Engineer: A phenylalanine at the end of a target helix sits among the nanobody's side chains. The target is a LytR/AlgR family response regulator from Blautia, possibly just one domain: MDITYVENIGRNVRYNLQSGRKIEAGRRNGTFEEVVAPLADEKEFVQTHKSFFVNLKYIKSIRENHVLLDNGTEIPVAKRRKTELQNKYMAYTFGDEII

The starting nanobody is: QVQLQESGGGLVQAGGSLRLSCTASGRSFILSKDGWFRQAPGKDREFVAAINVNDGQADNAGSVKGRFTISRDNAKNTVYLQMNSLKPEDTAVYYCAAVEELGDGPTRRKRYWGQGTQVTVSS

Structure prediction before any mutation:
């Protein structure tokens, strides 16, 4: 199971798979950050927005206000998170100790 | 196997300029991206700039936007970093990096790094 991004929708968490399938995790128990904390420990994921965790592997490009994924999906990026996102994305792309 | 060699580092006064170069050499390789990273003493290595080989699209870290320009000479397999309006906080070892993509998408990549070149900006 290869997750492209995770989205918080109200009190529900949606896991979006590389295949295009979506897994609805039902009503979350705790905050979004607490629920996705296991993914936050993974070197391949970065939080772009309070409601979005994105797998660096599937980012095609970083735009002004969003990331564009390989499949054409656009994921919002909060202004205050853009520097960390860019650093992590480029470190992942060039293989800087994260792999 | 690709080898990257940086040059052009040195000591410069604040407000000054430097141009870094990084030349790739080796047998039978085709790079897809080049980048510059830097590491100041006691800090993590950070992204500075990157350029796509095929279309020349460049990205810069916010901290160097408008001051640094990445460019590439495809015939020489050389990437450049033009550094203008230098500040003491730009002091770091600058590393050249490159990516060779061997297949479709992100699944197969070879990554190469140079040894680094020191840039020191005095106030």
């Amino acid at each position: 199971m290869d997750i492209t991004y995770v989205e918080n929708i109200g009190r529900n968490v949606r896991y979006n798979l590389q295949s295009g399938r979506k897994i609805e995790a039902g009503r979350r128990n705790g905050t979004f950050e607490e629920v996705v904390a296991p993914l936050a420990d993974e070197k391949e994921f970065v939080q772009t927005h309070k409601s979005f965790f994105v797998n660096l592997k599937y980012i095609k490009s970083i735009r002004e206000n969003h990331v564009l994924l390989d499949n054409g999906t656009e994921i919002p990026v909060a202004k205050r998170r853009k520097t960390e996102l860019q650093n992590k994305y480029m470190a992942y792309t060039f293989g800087d100790e994260i792999i | 196997q690709v080898q990257l060699q940086e040059s052009g580092g040195g000591l410069v006064q604040a407000g000054g300029s430097l141009r870094l170069s990084c030349t790739a050499s080796g047998r039978s390789f085709i790079l897809s991206k080049d980048g510059w990273f830097r590491q100041a003493p006691g800090k993590d290595r950070e992204f500075v700039a990157a350029i796509n080989v095929n279309d020349g699209q460049a990205d810069n870290a916010g901290s160097v936007k408008g001051r640094f320009t990445i460019s590439r000479d495809n015939a020489k397999n050389t990437v450049y970093l033009q550094m203008n309006s230098l500040k003491p906080e730009d002091t770091a070892v600058y590393y050249c990096a490159a990516v060779e993509e061997l297949g479709d998408g992100p699944t197969r990549r070879k990554r190469y790094w140079g040894q680094g070149t020191q840039v020191t900006v005095s106030s």

Analyst: That is target Phe94, numbering each chain sequentially rather than by an antibody scheme. The structures and binding effects here are all model predictions, and experiments could show otherwise. Each candidate makes swaps in the parent, the best nanobody so far.

Engineer: Start with Lys33→Tyr in CDR1 and Ala98→Thr in CDR3. The lysine lies against target Thr93 and Phe94, and the alanine grazes Phe94.

Analyst: The pair is expected to hurt, so the parent stays. Both new residues touch the same partners, leaving the decline unexplained.

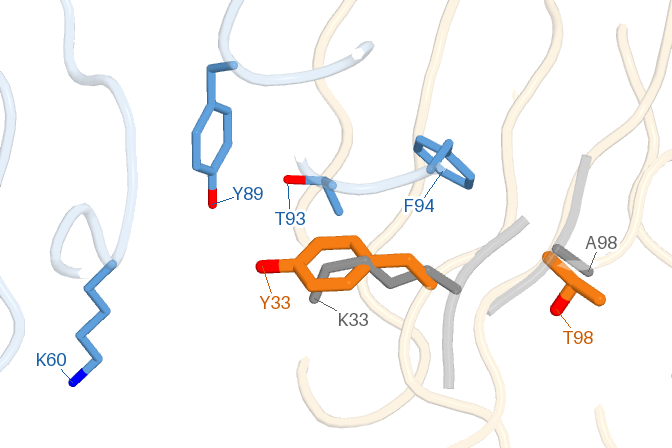
Lys33→Tyr and Ala98→Thr near target Thr93 and Phe94, with old side chains gray, new ones orange and target residues blue. Each close-up shows one of several predicted models, with close polar atoms joined by dashes; the text goes by what most predictions agree on, which may be fewer bonds.

Engineer: What about Ala50→Val in CDR2, where alanine meets target Met90 and Phe94?

Analyst: It is predicted to boost binding and joins the parent. Valine keeps both partners, and its extra methyl groups probably fill this hydrophobic patch better. Among other changes, binder Lys33 gains hydrogen bonds to target Tyr89 and the Lys60 backbone, while binder Trp113 loses one to the Phe94 backbone.

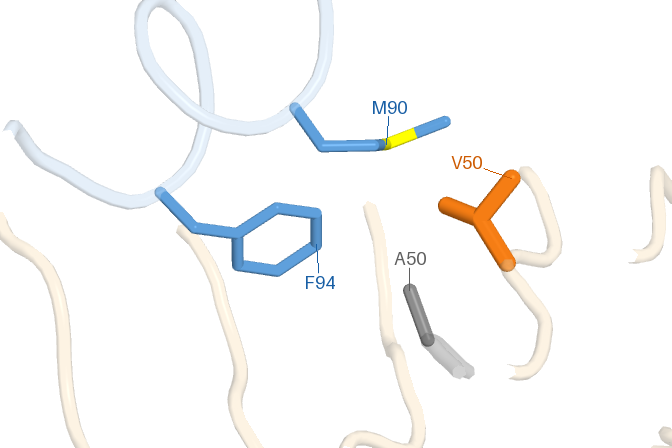
Ala50→Val beside target Met90 and Phe94.

Engineer: And Asp55→Thr in CDR2 with Arg109→Gly in CDR3? The aspartate forms a salt bridge with target Lys60, and the arginine brushes target Tyr92 and Thr93.

Analyst: That candidate is a poorer predicted binder and is dropped. Neither replacement keeps a lasting contact, and the nanobody shifts on the target. The lost charge pair or a looser loop could be responsible.

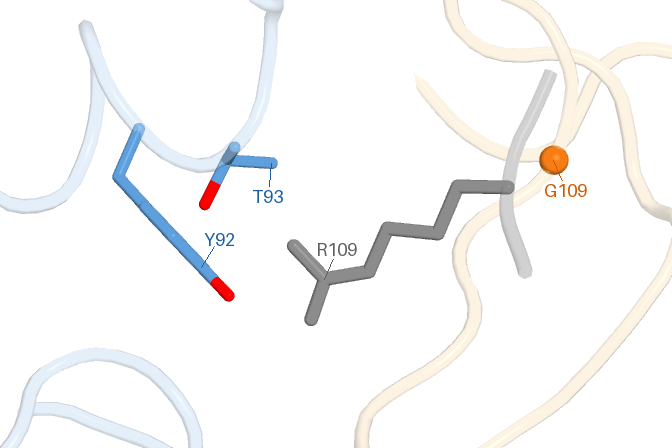
Arg109→Gly beside target Tyr92 and Thr93.

Engineer: Binder Gly35 in CDR1 only just reaches target Phe94. What does Gly35→Ala do?

Analyst: It is predicted to be neutral, so glycine stays. The added methyl rests against Phe94, but binder Phe37 leaves target Ile98 and binder Gln57 loses its hydrogen bond to target Arg63. The changes may cancel.

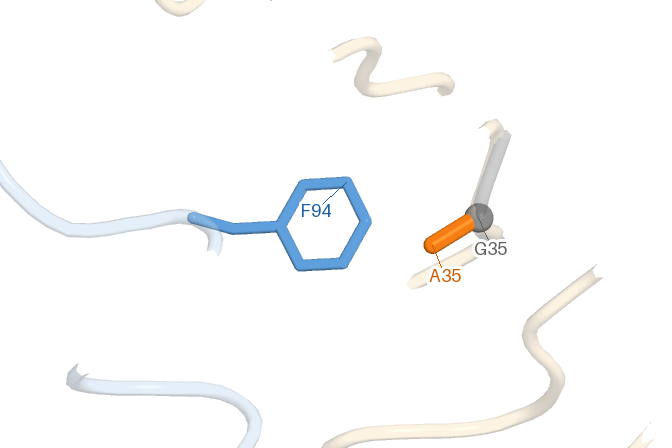
Gly35→Ala beside target Phe94.

Engineer: Take Asn52→Leu in CDR2 with Ala97→Val in CDR3. The asparagine hydrogen-bonds to the target's Lys60 backbone, and the alanine sits against target Phe94.

Analyst: Together they are predicted to be strongly deleterious and are discarded. No reliable bound arrangement emerges. Leucine's side chain cannot hydrogen-bond and valine may crowd Phe94, but their effects cannot be separated.

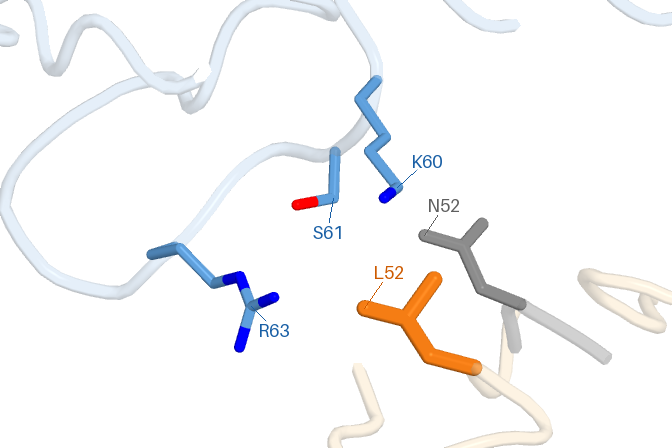
Asn52→Leu near target Lys60, Ser61 and Arg63.

Engineer: How about Ala98→Ser and Arg111→Tyr in CDR3? The alanine grazes target Phe94. The arginine lies against it and hydrogen-bonds to the target backbone at Tyr92 and Thr93.

Analyst: They are expected to hurt badly, so the parent stands. The nanobody's placement becomes uncertain. Tyrosine probably cannot replace arginine's set of hydrogen-bond donors, though serine may contribute too.

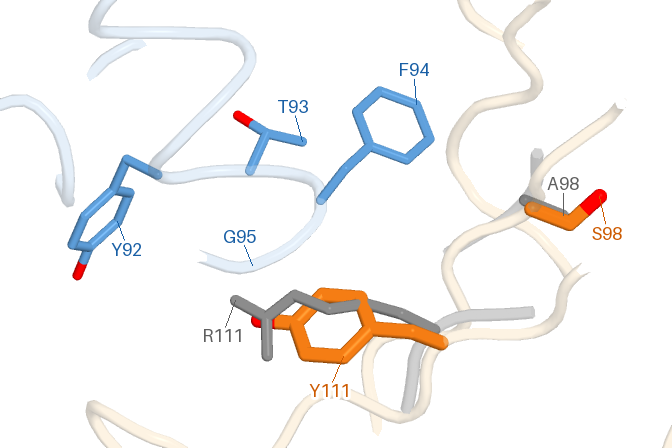
Arg111→Tyr and Ala98→Ser near target Tyr92 through Gly95.

Engineer: Consider Gln57→Asn in CDR2 with Leu102→Pro in CDR3. The glutamine touches target Ser61 and Arg63, hydrogen-bonding to the latter. The leucine has no consistent partner on the target.

Analyst: This is a better predicted binder and becomes the parent. The shorter Asn57 keeps the Arg63 bond, and Pro102 stays off the interface. Binder Pro106 gains target Tyr92, though binder Lys33 loses its hydrogen bonds. Proline may stiffen CDR3 usefully, but neither swap can take sole credit.

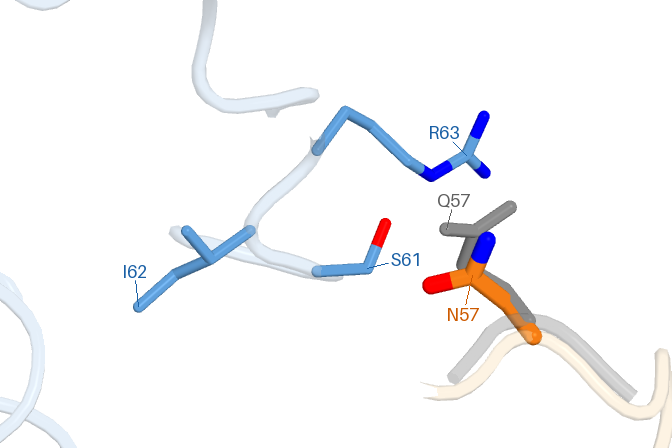
Gln57→Asn near target Ser61, Ile62 and Arg63.

Engineer: What of Arg111→Leu alone? Here the arginine bonds to the target's Tyr92 and Thr93 backbone and touches Phe94 and Gly95.

Analyst: It is predicted to diminish binding sharply, and arginine stays. Leucine retains only Phe94, while binder Val99 and Pro106 also lose contacts. Hydrophobic contact apparently cannot replace hydrogen bonds at this helix end, where backbone carbonyls tend to be exposed.

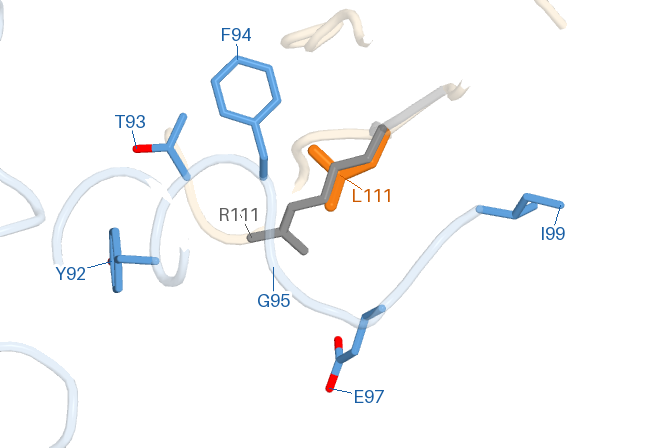
Arg111→Leu near target Tyr92 through Gly95.

Engineer: And Val50→Ala, restoring the original residue where valine contacts target Met90 and Phe94?

Analyst: The result is a far poorer predicted binder, so valine remains. Alanine reaches the same partners, but binder Asn52 and Asn57 lose their hydrogen bonds to target Lys60 and Arg63. Valine's bulk may help seat the rest of CDR2.

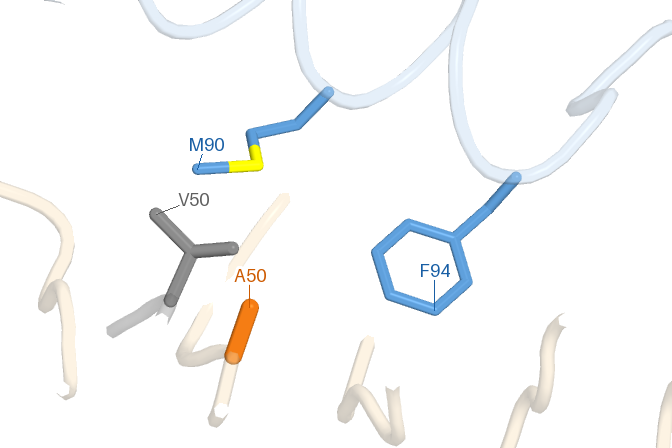
Val50→Ala beside target Met90 and Phe94.

Engineer: Suppose Asp34→Phe in CDR1 accompanies Val50→Gly. The aspartate skims target Phe94, while the valine rests on it and Met90.

Analyst: That is expected to hurt greatly and is set aside, with no dependable complex to inspect. Removing the side chain at binder position 50 plausibly leaves a gap, although the bulky phenylalanine could also interfere.

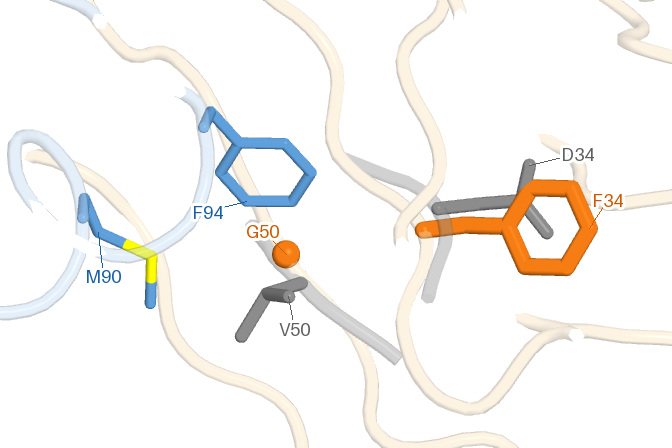
Val50→Gly and Asp34→Phe near target Met90 and Phe94.

Engineer: Binder Val99 in CDR3 touches target Thr93 and Phe94. How does Val99→Met fare?

Analyst: It is predicted to be highly deleterious and is not kept. Methionine holds Thr93 but loses Phe94, and binder Pro106, Arg109 and Arg111 each lose some packing. The longer chain may push the loop out of place.

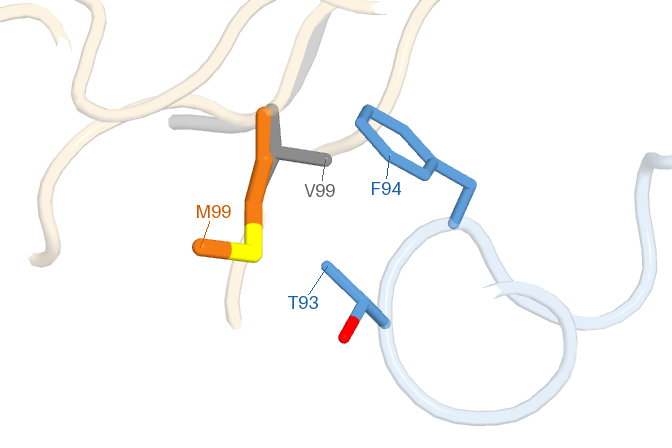
Val99→Met beside target Thr93 and Phe94.

Engineer: What about Val50→Ala with Val99→Ala? Both valines contact target Phe94, the first also Met90 and the second Thr93.

Analyst: These swaps are predicted to diminish binding greatly, so both valines stay. Ala50 keeps its partners, Ala99 loses Thr93, and binder Asn52 and Asn57 again lose their hydrogen bonds. Val50→Ala alone already carries a large penalty, so the share of Val99→Ala is unclear.

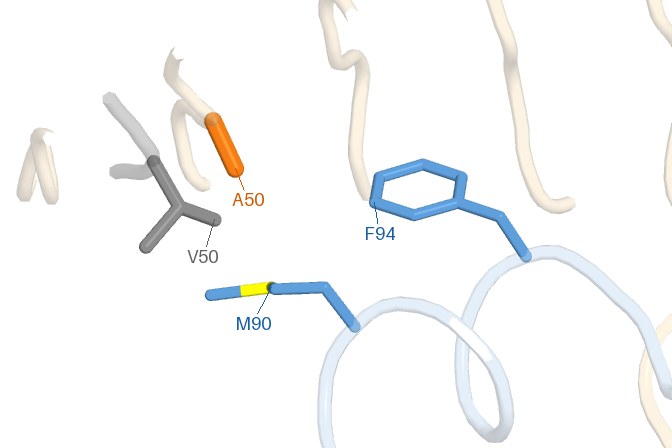
Val50→Ala with target Met90 and Phe94.

Engineer: Take Asp34→Ser with Arg109→Val. The aspartate brushes target Phe94. In this parent, the arginine hydrogen-bonds to the target's Tyr92 backbone and leans on Thr93.

Analyst: This candidate is a much poorer predicted binder and is dropped. Serine still brushes Phe94, but valine makes no stable contact, and binder Pro106 leaves target Lys57 and Tyr92. Losing arginine may unseat CDR3, though serine's effect is not isolated.

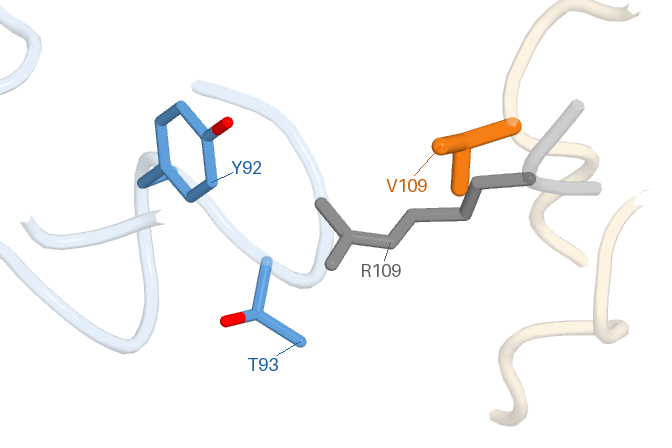
Arg109→Val beside target Tyr92 and Thr93.

Engineer: And Asn52→Ser with Asn57→Glu? The asparagines hydrogen-bond to the target's Lys60 backbone and Arg63, respectively.

Analyst: The combination is expected to hurt, so both remain. Glutamate forms a salt bridge with Arg63, but serine hardly reaches Lys60. The new charge pair may not repay the lost backbone bond.

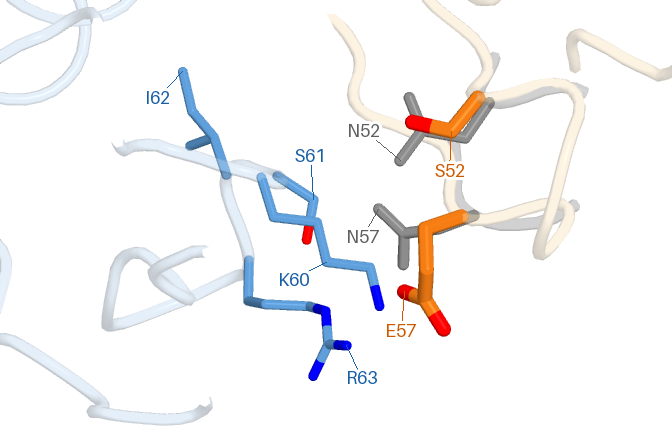
Asn57→Glu and Asn52→Ser near target Lys60 through Arg63.

Engineer: How about Lys33→Ala with Val50→Ala? The lysine rests against target Thr93, and the valine against target Met90 and Phe94.

Analyst: They are predicted to be severely deleterious, leaving the parent unchanged. No trustworthy placement emerges. That fits the other losses of binder Val50 and says little about lysine alone.

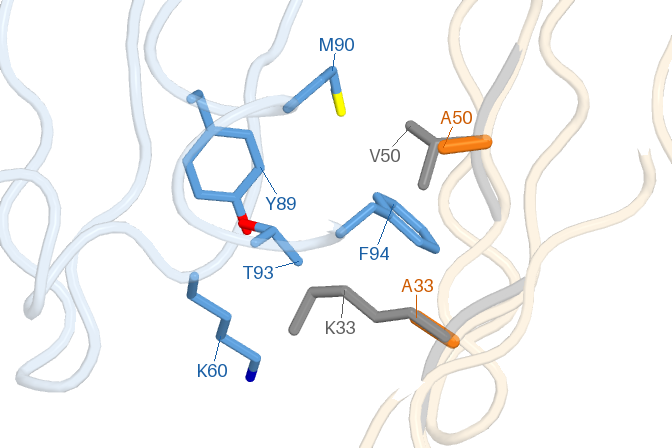
Val50→Ala and Lys33→Ala laid onto the parent's pose, near target Met90, Thr93 and Phe94.

Engineer: Consider Arg111→Pro with Tyr112→Arg in CDR3. Arg111 bonds to the target's Tyr92 and Thr93 backbone and touches Phe94 and Gly95. The binder tyrosine has no regular target contact.

Analyst: The pair is predicted to diminish binding and is not adopted. Proline touches only Phe94, and Arg112 finds no steady partner. Binder Arg109 also loses its backbone bond, while binder Lys33 regains its hydrogen bonds. The lost bonds probably matter, but the contacts do not settle why the penalty is smaller than with leucine.

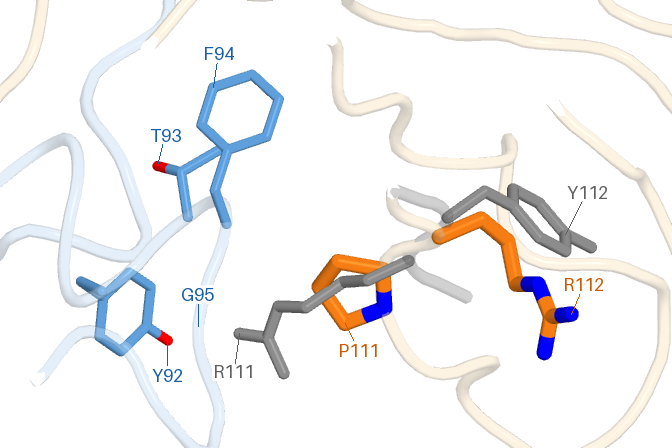
Arg111→Pro and Tyr112→Arg near target Tyr92 through Gly95.

Engineer: Which design comes out best?

Analyst: The one carrying Ala50→Val, Gln57→Asn and Leu102→Pro, a far better predicted binder than the start, with a confidently modelled interface: QVQLQESGGGLVQAGGSLRLSCTASGRSFILSKDGWFRQAPGKDREFVAVINVNDGNADNAGSVKGRFTISRDNAKNTVYLQMNSLKPEDTAVYYCAAVEEPGDGPTRRKRYWGQGTQVTVSS

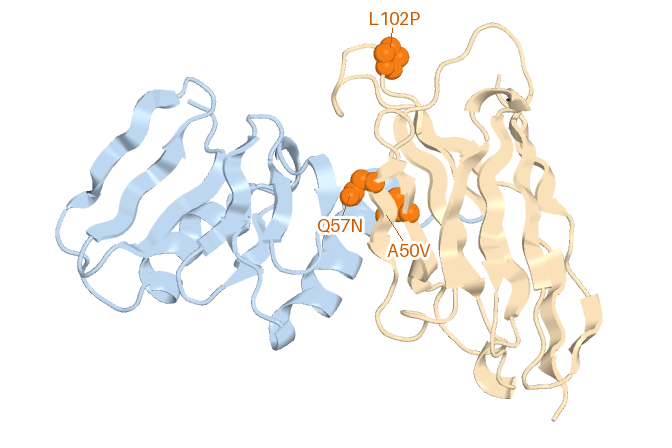
The final complex, with the target pale blue, the binder pale orange and side chains that differ from the start as orange spheres.

Engineer: So what does this target want from a binder?

Analyst: The predictions favor a closely fitted hydrophobic surface around target Met90 and Phe94. The binder supplies it with framework aromatics Phe37, Phe47 and Trp113 and compact Val50, Ala97 and Val99. Around that core, they favor hydrogen bonds: binder Arg109 and Arg111 to the backbone at the target's helix end, and binder Asn52 and Asn57 to the target's Lys60 backbone and Arg63.

Single swaps give the clearest warnings: avoid shrinking binder Val50, lengthening Val99 to methionine or trading Arg111 for a hydrophobic side chain. Support for Asn52, Asn57, Pro102 and Arg109 is less certain, because it comes from paired swaps.